Q: Which surface does the binder cover? The target is the UPF0145 protein F2729_02025 from an Actinomycetes bacterium.

Target sequence: MPQLTTPDIEWACTPKLGVIMLIVTTNDAPGYKITKLIGEVSGLTVRTRHIGSQIGASLKSIVGGELAGMTKQLAEAREEAMERLSENARQAGANAIIAMRFDSNELGGIYQEILAYGTAVVIEPLN

Starting binder, a 90-residue minibinder: GLEAFLRGLSPSQGHKYLRNRRRLYRLTLEYLERKGYDMDEVSFEEFREAFYYVVENDRDIYRFYAGQPDALEELLEISYMAFKAERARQ

A: It covers a sheet and the loops beside it. The target's strands present greasy L44, V46, L107, Y111 and L115 among acidic E40, D103 and E113. Binder helix 2 lies across them, with helix 1 alongside, while helix 5 reaches the target loops around I55 and G108. All structures and binding effects here are computed, with nothing measured.

Q: Taking that binder as the parent sequence, what does the replacement E86Y in helix 5 do?

A: It is predicted to be neutral, and the parent stays. E86 rests on target G108 and hydrogen bonds to its backbone, whereas tyrosine finds no lasting partner. That hydrogen bond therefore seems dispensable.

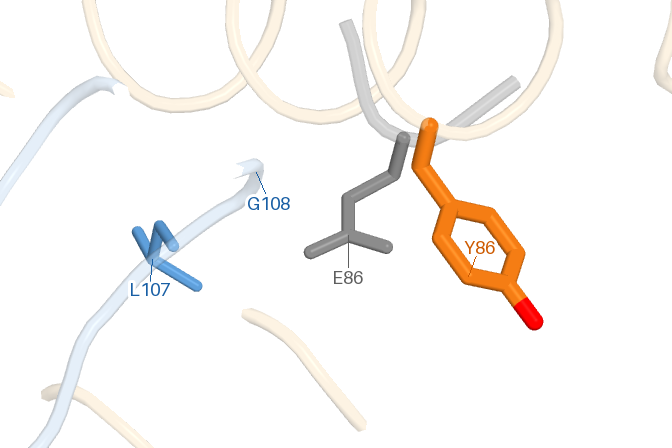
E86Y beside target L107 and G108, with the old side chain gray, the new one orange and target residues blue. Throughout, dashed lines are the polar contacts of just the one model drawn; some don't hold up in repeat predictions, and the text doesn't count them.

Q: What about R21L, in helix 2?

A: This mutant ranks far worse. R21 lies against target Y111 and forms a salt bridge with target E113. Leucine is shorter and cannot pair with a carboxylate, which may be the trouble, but the model cannot place the mutant with confidence, so its contacts are unknown.

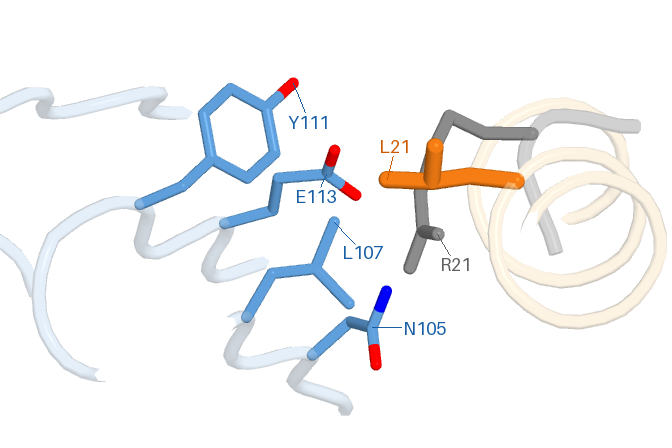
R21L with target N105, L107, Y111 and E113.

Q: And E3K/S12P/L18Q, spanning helices 1 and 2?

A: It scores far below the parent and has no reliable docked position. In the parent, E3 is near the like charge of target E66, S12 grazes target E40, and L18 nestles against target D103, E113 and L115. A polar glutamine could spoil that packing, or proline could disturb the helix; the effects cannot be separated.

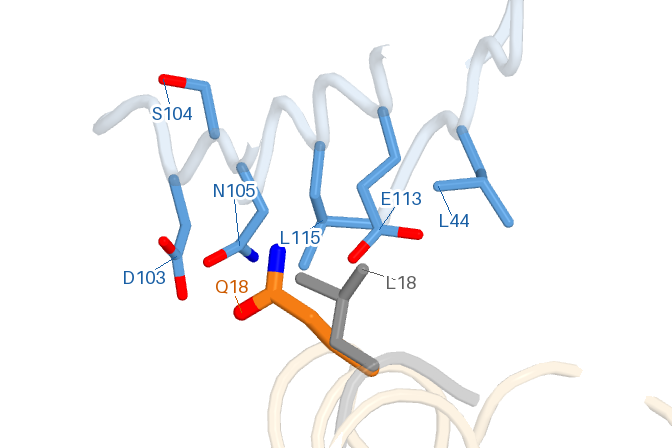
L18Q, overlaid on the parent's pose, with target L44, D103, E113 and L115.

Q: How does A82L in helix 5 fare?

A: The ranking hardly moves, so alanine is kept. A82 fits against target L107 and I110, but leucine only brushes target N105 and L107. The binder shifts, parting its Y25 from target L107 and bringing its M81 onto target I62. The extra bulk appears to rearrange the interface without improving it.

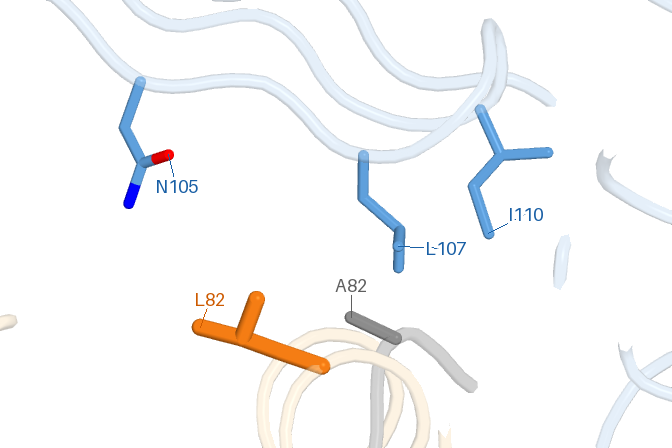
A82L with target N105, L107 and I110.

Q: What happens with the charge reversal R21E?

A: The model finds it less likely to bind. Glutamate hydrogen bonds to target N105 and touches L107, but gives up the packing on Y111 and puts a negative charge beside E113, where arginine has a salt bridge. Repulsion plausibly contributes, although this costs less than the uncharged leucine does.

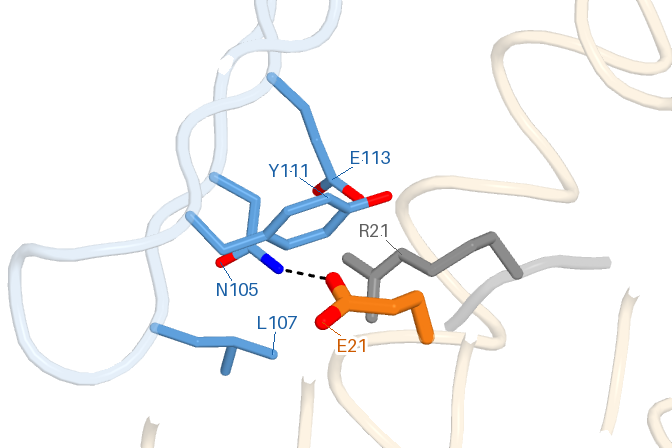
R21E with target N105, L107, Y111 and E113.

Q: What of R7F/G14N/L18P, in helices 1 and 2?

A: It is predicted to be strongly deleterious, and its placement is uncertain. The parent's R7 sits near the like charge of target R84, G14 hydrogen bonds through its backbone to target S42, and L18 packs into the sheet. Proline within a helix is a natural suspect, as is crowding by asparagine, but neither is tested alone.

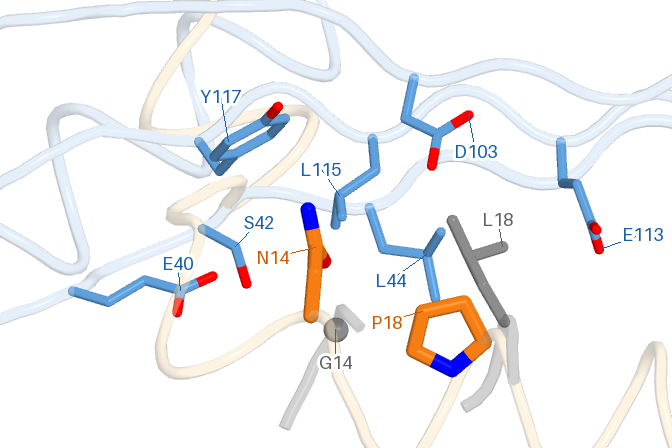
L18P and G14N, overlaid on the parent's pose, with target S42, D103, E113 and L115.

Q: And R7G/P11Y/R21M, in the same two helices?

A: This mutant ranks worse. Glycine removes the positive charge near target R84 and makes no contact itself. Tyrosine preserves P11's backbone hydrogen bonds to target S42 and its packing on V41 and N88, and also reaches A92. Methionine lies on target L107 and Y111 but cannot form the salt bridge to E113. That loss may matter, though all three replacements share the result.

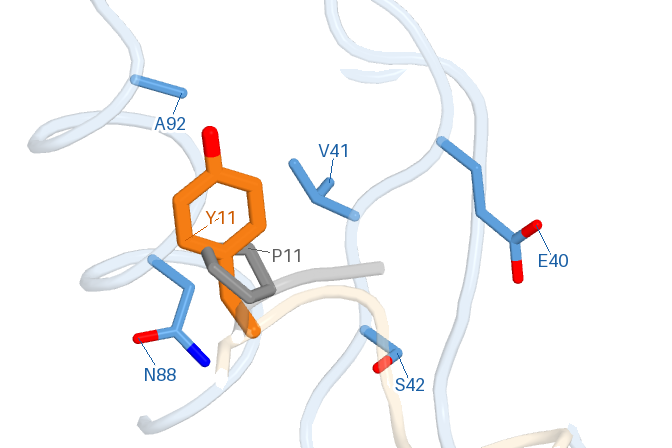
P11Y with target V41, S42, N88 and A92.

Q: What does E74M do in helix 5?

A: It scores above the parent and becomes the new parent sequence. The contacts do not show why: glutamate only skims target L59 and I62, methionine has no stable contact, and binder M81 loses its packing on target I55.

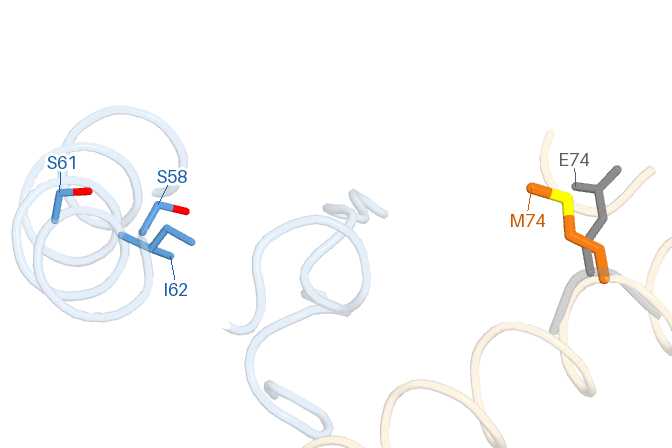
E74M with target S58, S61 and I62.

Q: On that parent, how does P11Q/H15W/Y17M in helix 2 turn out?

A: By the model it is much less likely to bind, and no dependable complex emerges. All three original residues touch the target. P11 makes backbone hydrogen bonds to S42, H15 bonds to E40 while lying on L115 and Y117, and Y17 covers L44 and V46 and bonds to Y111. A bulky tryptophan or the lost tyrosine hydroxyl could each be responsible.

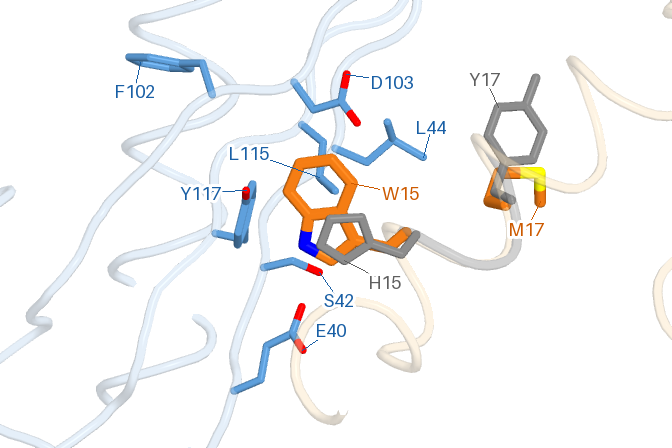
Y17M and H15W, overlaid on the parent's pose, with target E40, L44, L115 and Y117.

Q: What about R21Q?

A: It ranks far worse. Glutamine still rests on target Y111, but both the packing and the salt bridge with E113 are gone. Added contacts from binder M74 and M81 do not compensate. A neutral polar group seems a poor substitute for arginine beside this acid.

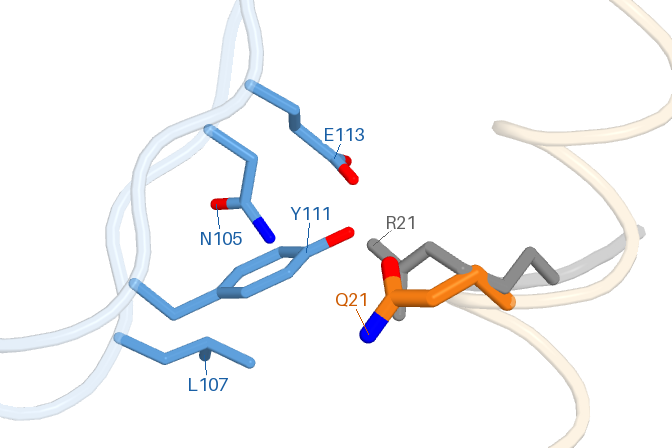
R21Q with target N105, L107, Y111 and E113.

Q: And L2F/R7Q/G14A, across helices 1 and 2?

A: The combination is predicted to be beneficial, and all three replacements enter the parent sequence. Phenylalanine just reaches target V46, where leucine has no steady contact. Glutamine removes the like charge near target R84, packs against that residue and hydrogen bonds to the backbone of target L44. Alanine, which favors helices more than glycine does, sets its methyl on target L115. Meanwhile binder L6 gains target L44, and binder P11 trades its hydrogen bonds to target S42 for packing on E40 and V41. Less repulsion and a closer fit are both plausible, but no single replacement can take the credit.

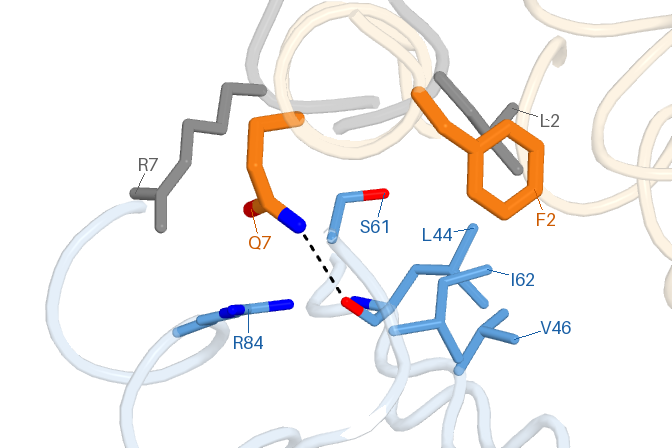
R7Q and L2F with target L44, V46 and R84.

Q: What follows from E3I/Q7L/R21A?

A: The mutant scores far below the parent, with no trustworthy binding position. E3 has no steady contact to lose, but leucine cannot make Q7's side-chain hydrogen bond to target L44. Alanine is too small to reach across target L107, Y111 and E113 as R21 does. The other results at position 21 make it a likely contributor.

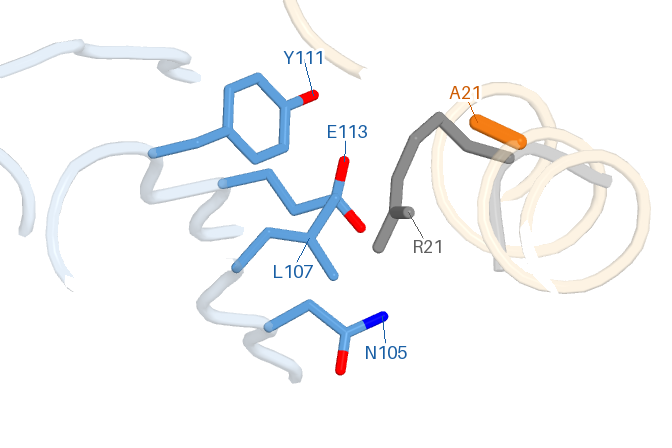
R21A, overlaid on the parent's pose, with target N105, L107, Y111 and E113.

Q: What does M74E do, restoring the starting residue?

A: It ranks better and is carried forward. Methionine in this parent packs on target S58 and L59, while glutamate makes no lasting contact. Elsewhere, binder R22 gains a salt bridge to target E113, binder E77 and I78 settle onto target I55 and T48, and binder Q7 loses its contacts. Since the opposite replacement also ranks better in the earlier background, the effect may depend on the rest of the binder; local contacts explain neither result.

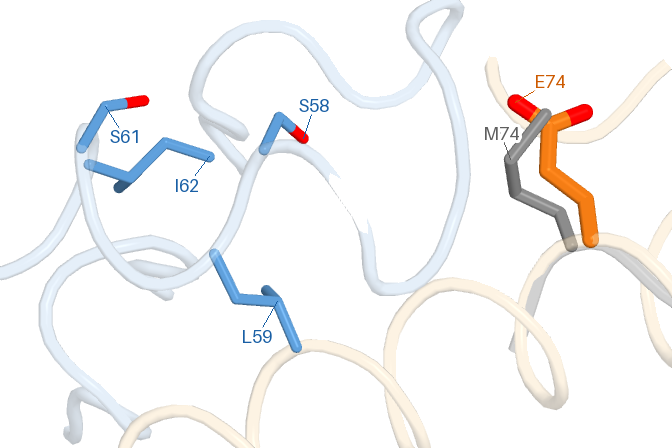
M74E with target S58, L59, S61 and I62.

Q: How about F2M in helix 1?

A: It is predicted to make no real difference, and phenylalanine stays. The ring only grazes target V46 and methionine has no steady contact, so this position appears to lie at the fringe of the interface.

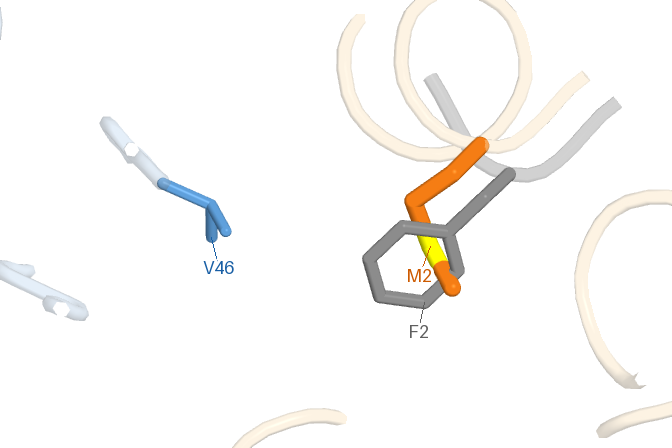
F2M with target V46.

Q: And Y17L in helix 2?

A: The model rates it less likely to bind. Tyrosine hydrogen bonds to target Y111, whereas leucine has no hydroxyl and only brushes target L44. The position seems to need reach and a polar tip as well as hydrophobic bulk.

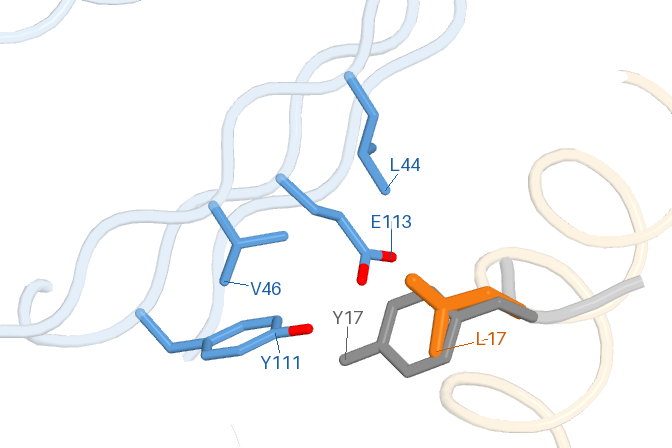
Y17L with target L44, V46, Y111 and E113.

Q: What about R21K, which keeps the charge?

A: It ranks far worse. Lysine retains the salt bridge to target E113 and the packing on Y111 and E113, but misses L107. Binder R22 also loses its bridge to E113, and new hydrogen bonds from binder Q7 and Y17 do not make up for it. Charge alone is apparently insufficient, and arginine's longer reach and flat guanidinium may be what fits. The contacts do not explain why lysine fares worse than glutamate does on an earlier parent.

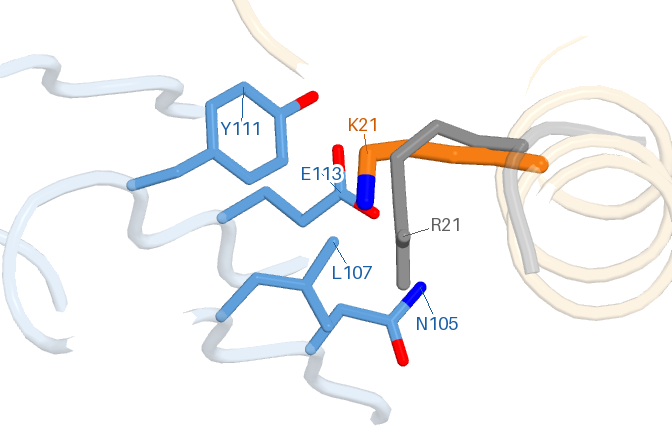
R21K with target N105, L107, Y111 and E113.

Q: What does H15R do in helix 2?

A: It is predicted to be deleterious. Arginine turns histidine's hydrogen bond with target E40 into a salt bridge and still lies on L115 and Y117, while binder I78 loses target T48. These changes give no clear reason for the drop, though a compact ring may suit the spot better than a flexible chain.

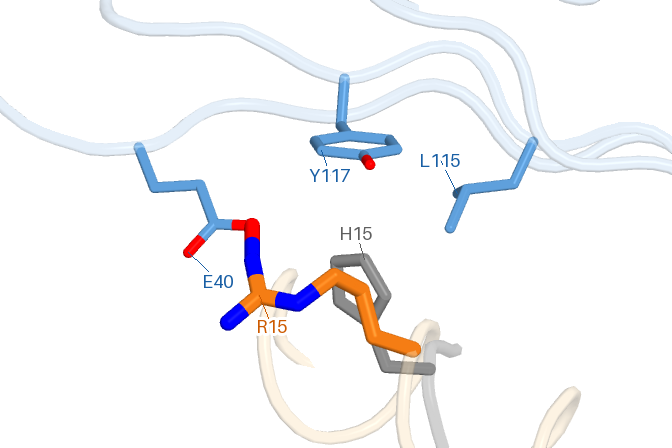
H15R with target E40, L115 and Y117.

Q: And Y80F in helix 5?

A: It scores level with the parent, so tyrosine remains. Y80 packs on target I55 and phenylalanine does not hold that contact, while binder Q7 regains target R84. Neither the hydroxyl nor its residue's contact looks essential.

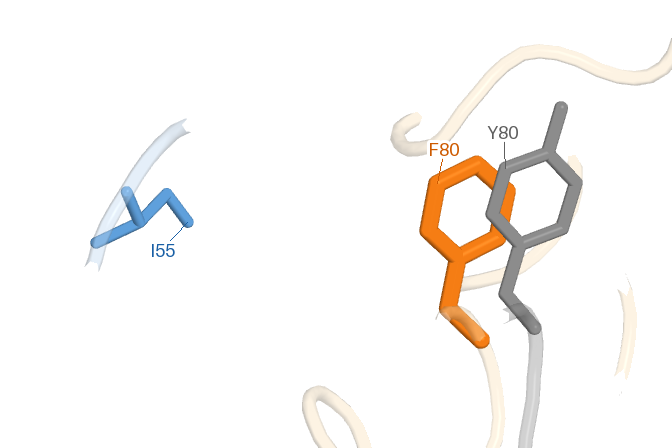
Y80F with target I55.

Q: Which design is best overall?

A: The one carrying L2F/R7Q/G14A, with position 74 back at glutamate. It ranks far better than the start, and its interface is predicted with confidence.

Final sequence: GFEAFLQGLSPSQAHKYLRNRRRLYRLTLEYLERKGYDMDEVSFEEFREAFYYVVENDRDIYRFYAGQPDALEELLEISYMAFKAERARQ

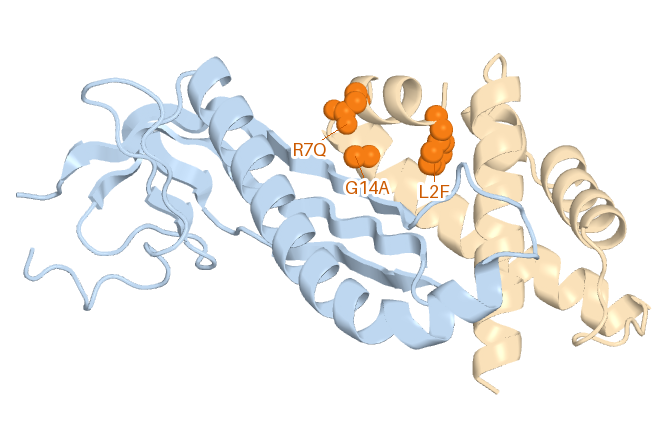
The final complex, with the target pale blue, the binder pale orange and side chains that differ from the start as orange spheres.

Q: What does this target want from a binder?

A: The predictions favor a helix that meets the sheet's greasy and acidic residues together. Binder R21 is the clearest requirement, lying on target L107 and Y111 while pairing with E113; every mutant that replaces it ranks worse, even with lysine. Tyrosine is preferred at binder position 17, bonding to target Y111, and histidine at 15, against target E40, L115 and Y117. Binder L18 packs between them and R22 pairs with target D103 and E113, though neither is tested alone.

Phenylalanine at binder position 2, neutral glutamine at 7 and small alanine at 14 are favored as a set. On helix 5, binder I78, M81 and A82 supply hydrophobic packing around target I51, I55, L59, L107 and I110. The replacements tried singly at binder positions 2, 80, 82 and 86 change little, and the preference at 74 varies with the background.

The predictions argue against losing the arginine at 21, shortening the tyrosine at 17, or assuming that a new salt bridge must help. Prolines inside helix 2 are also best avoided, although that evidence comes only from mutants with several replacements.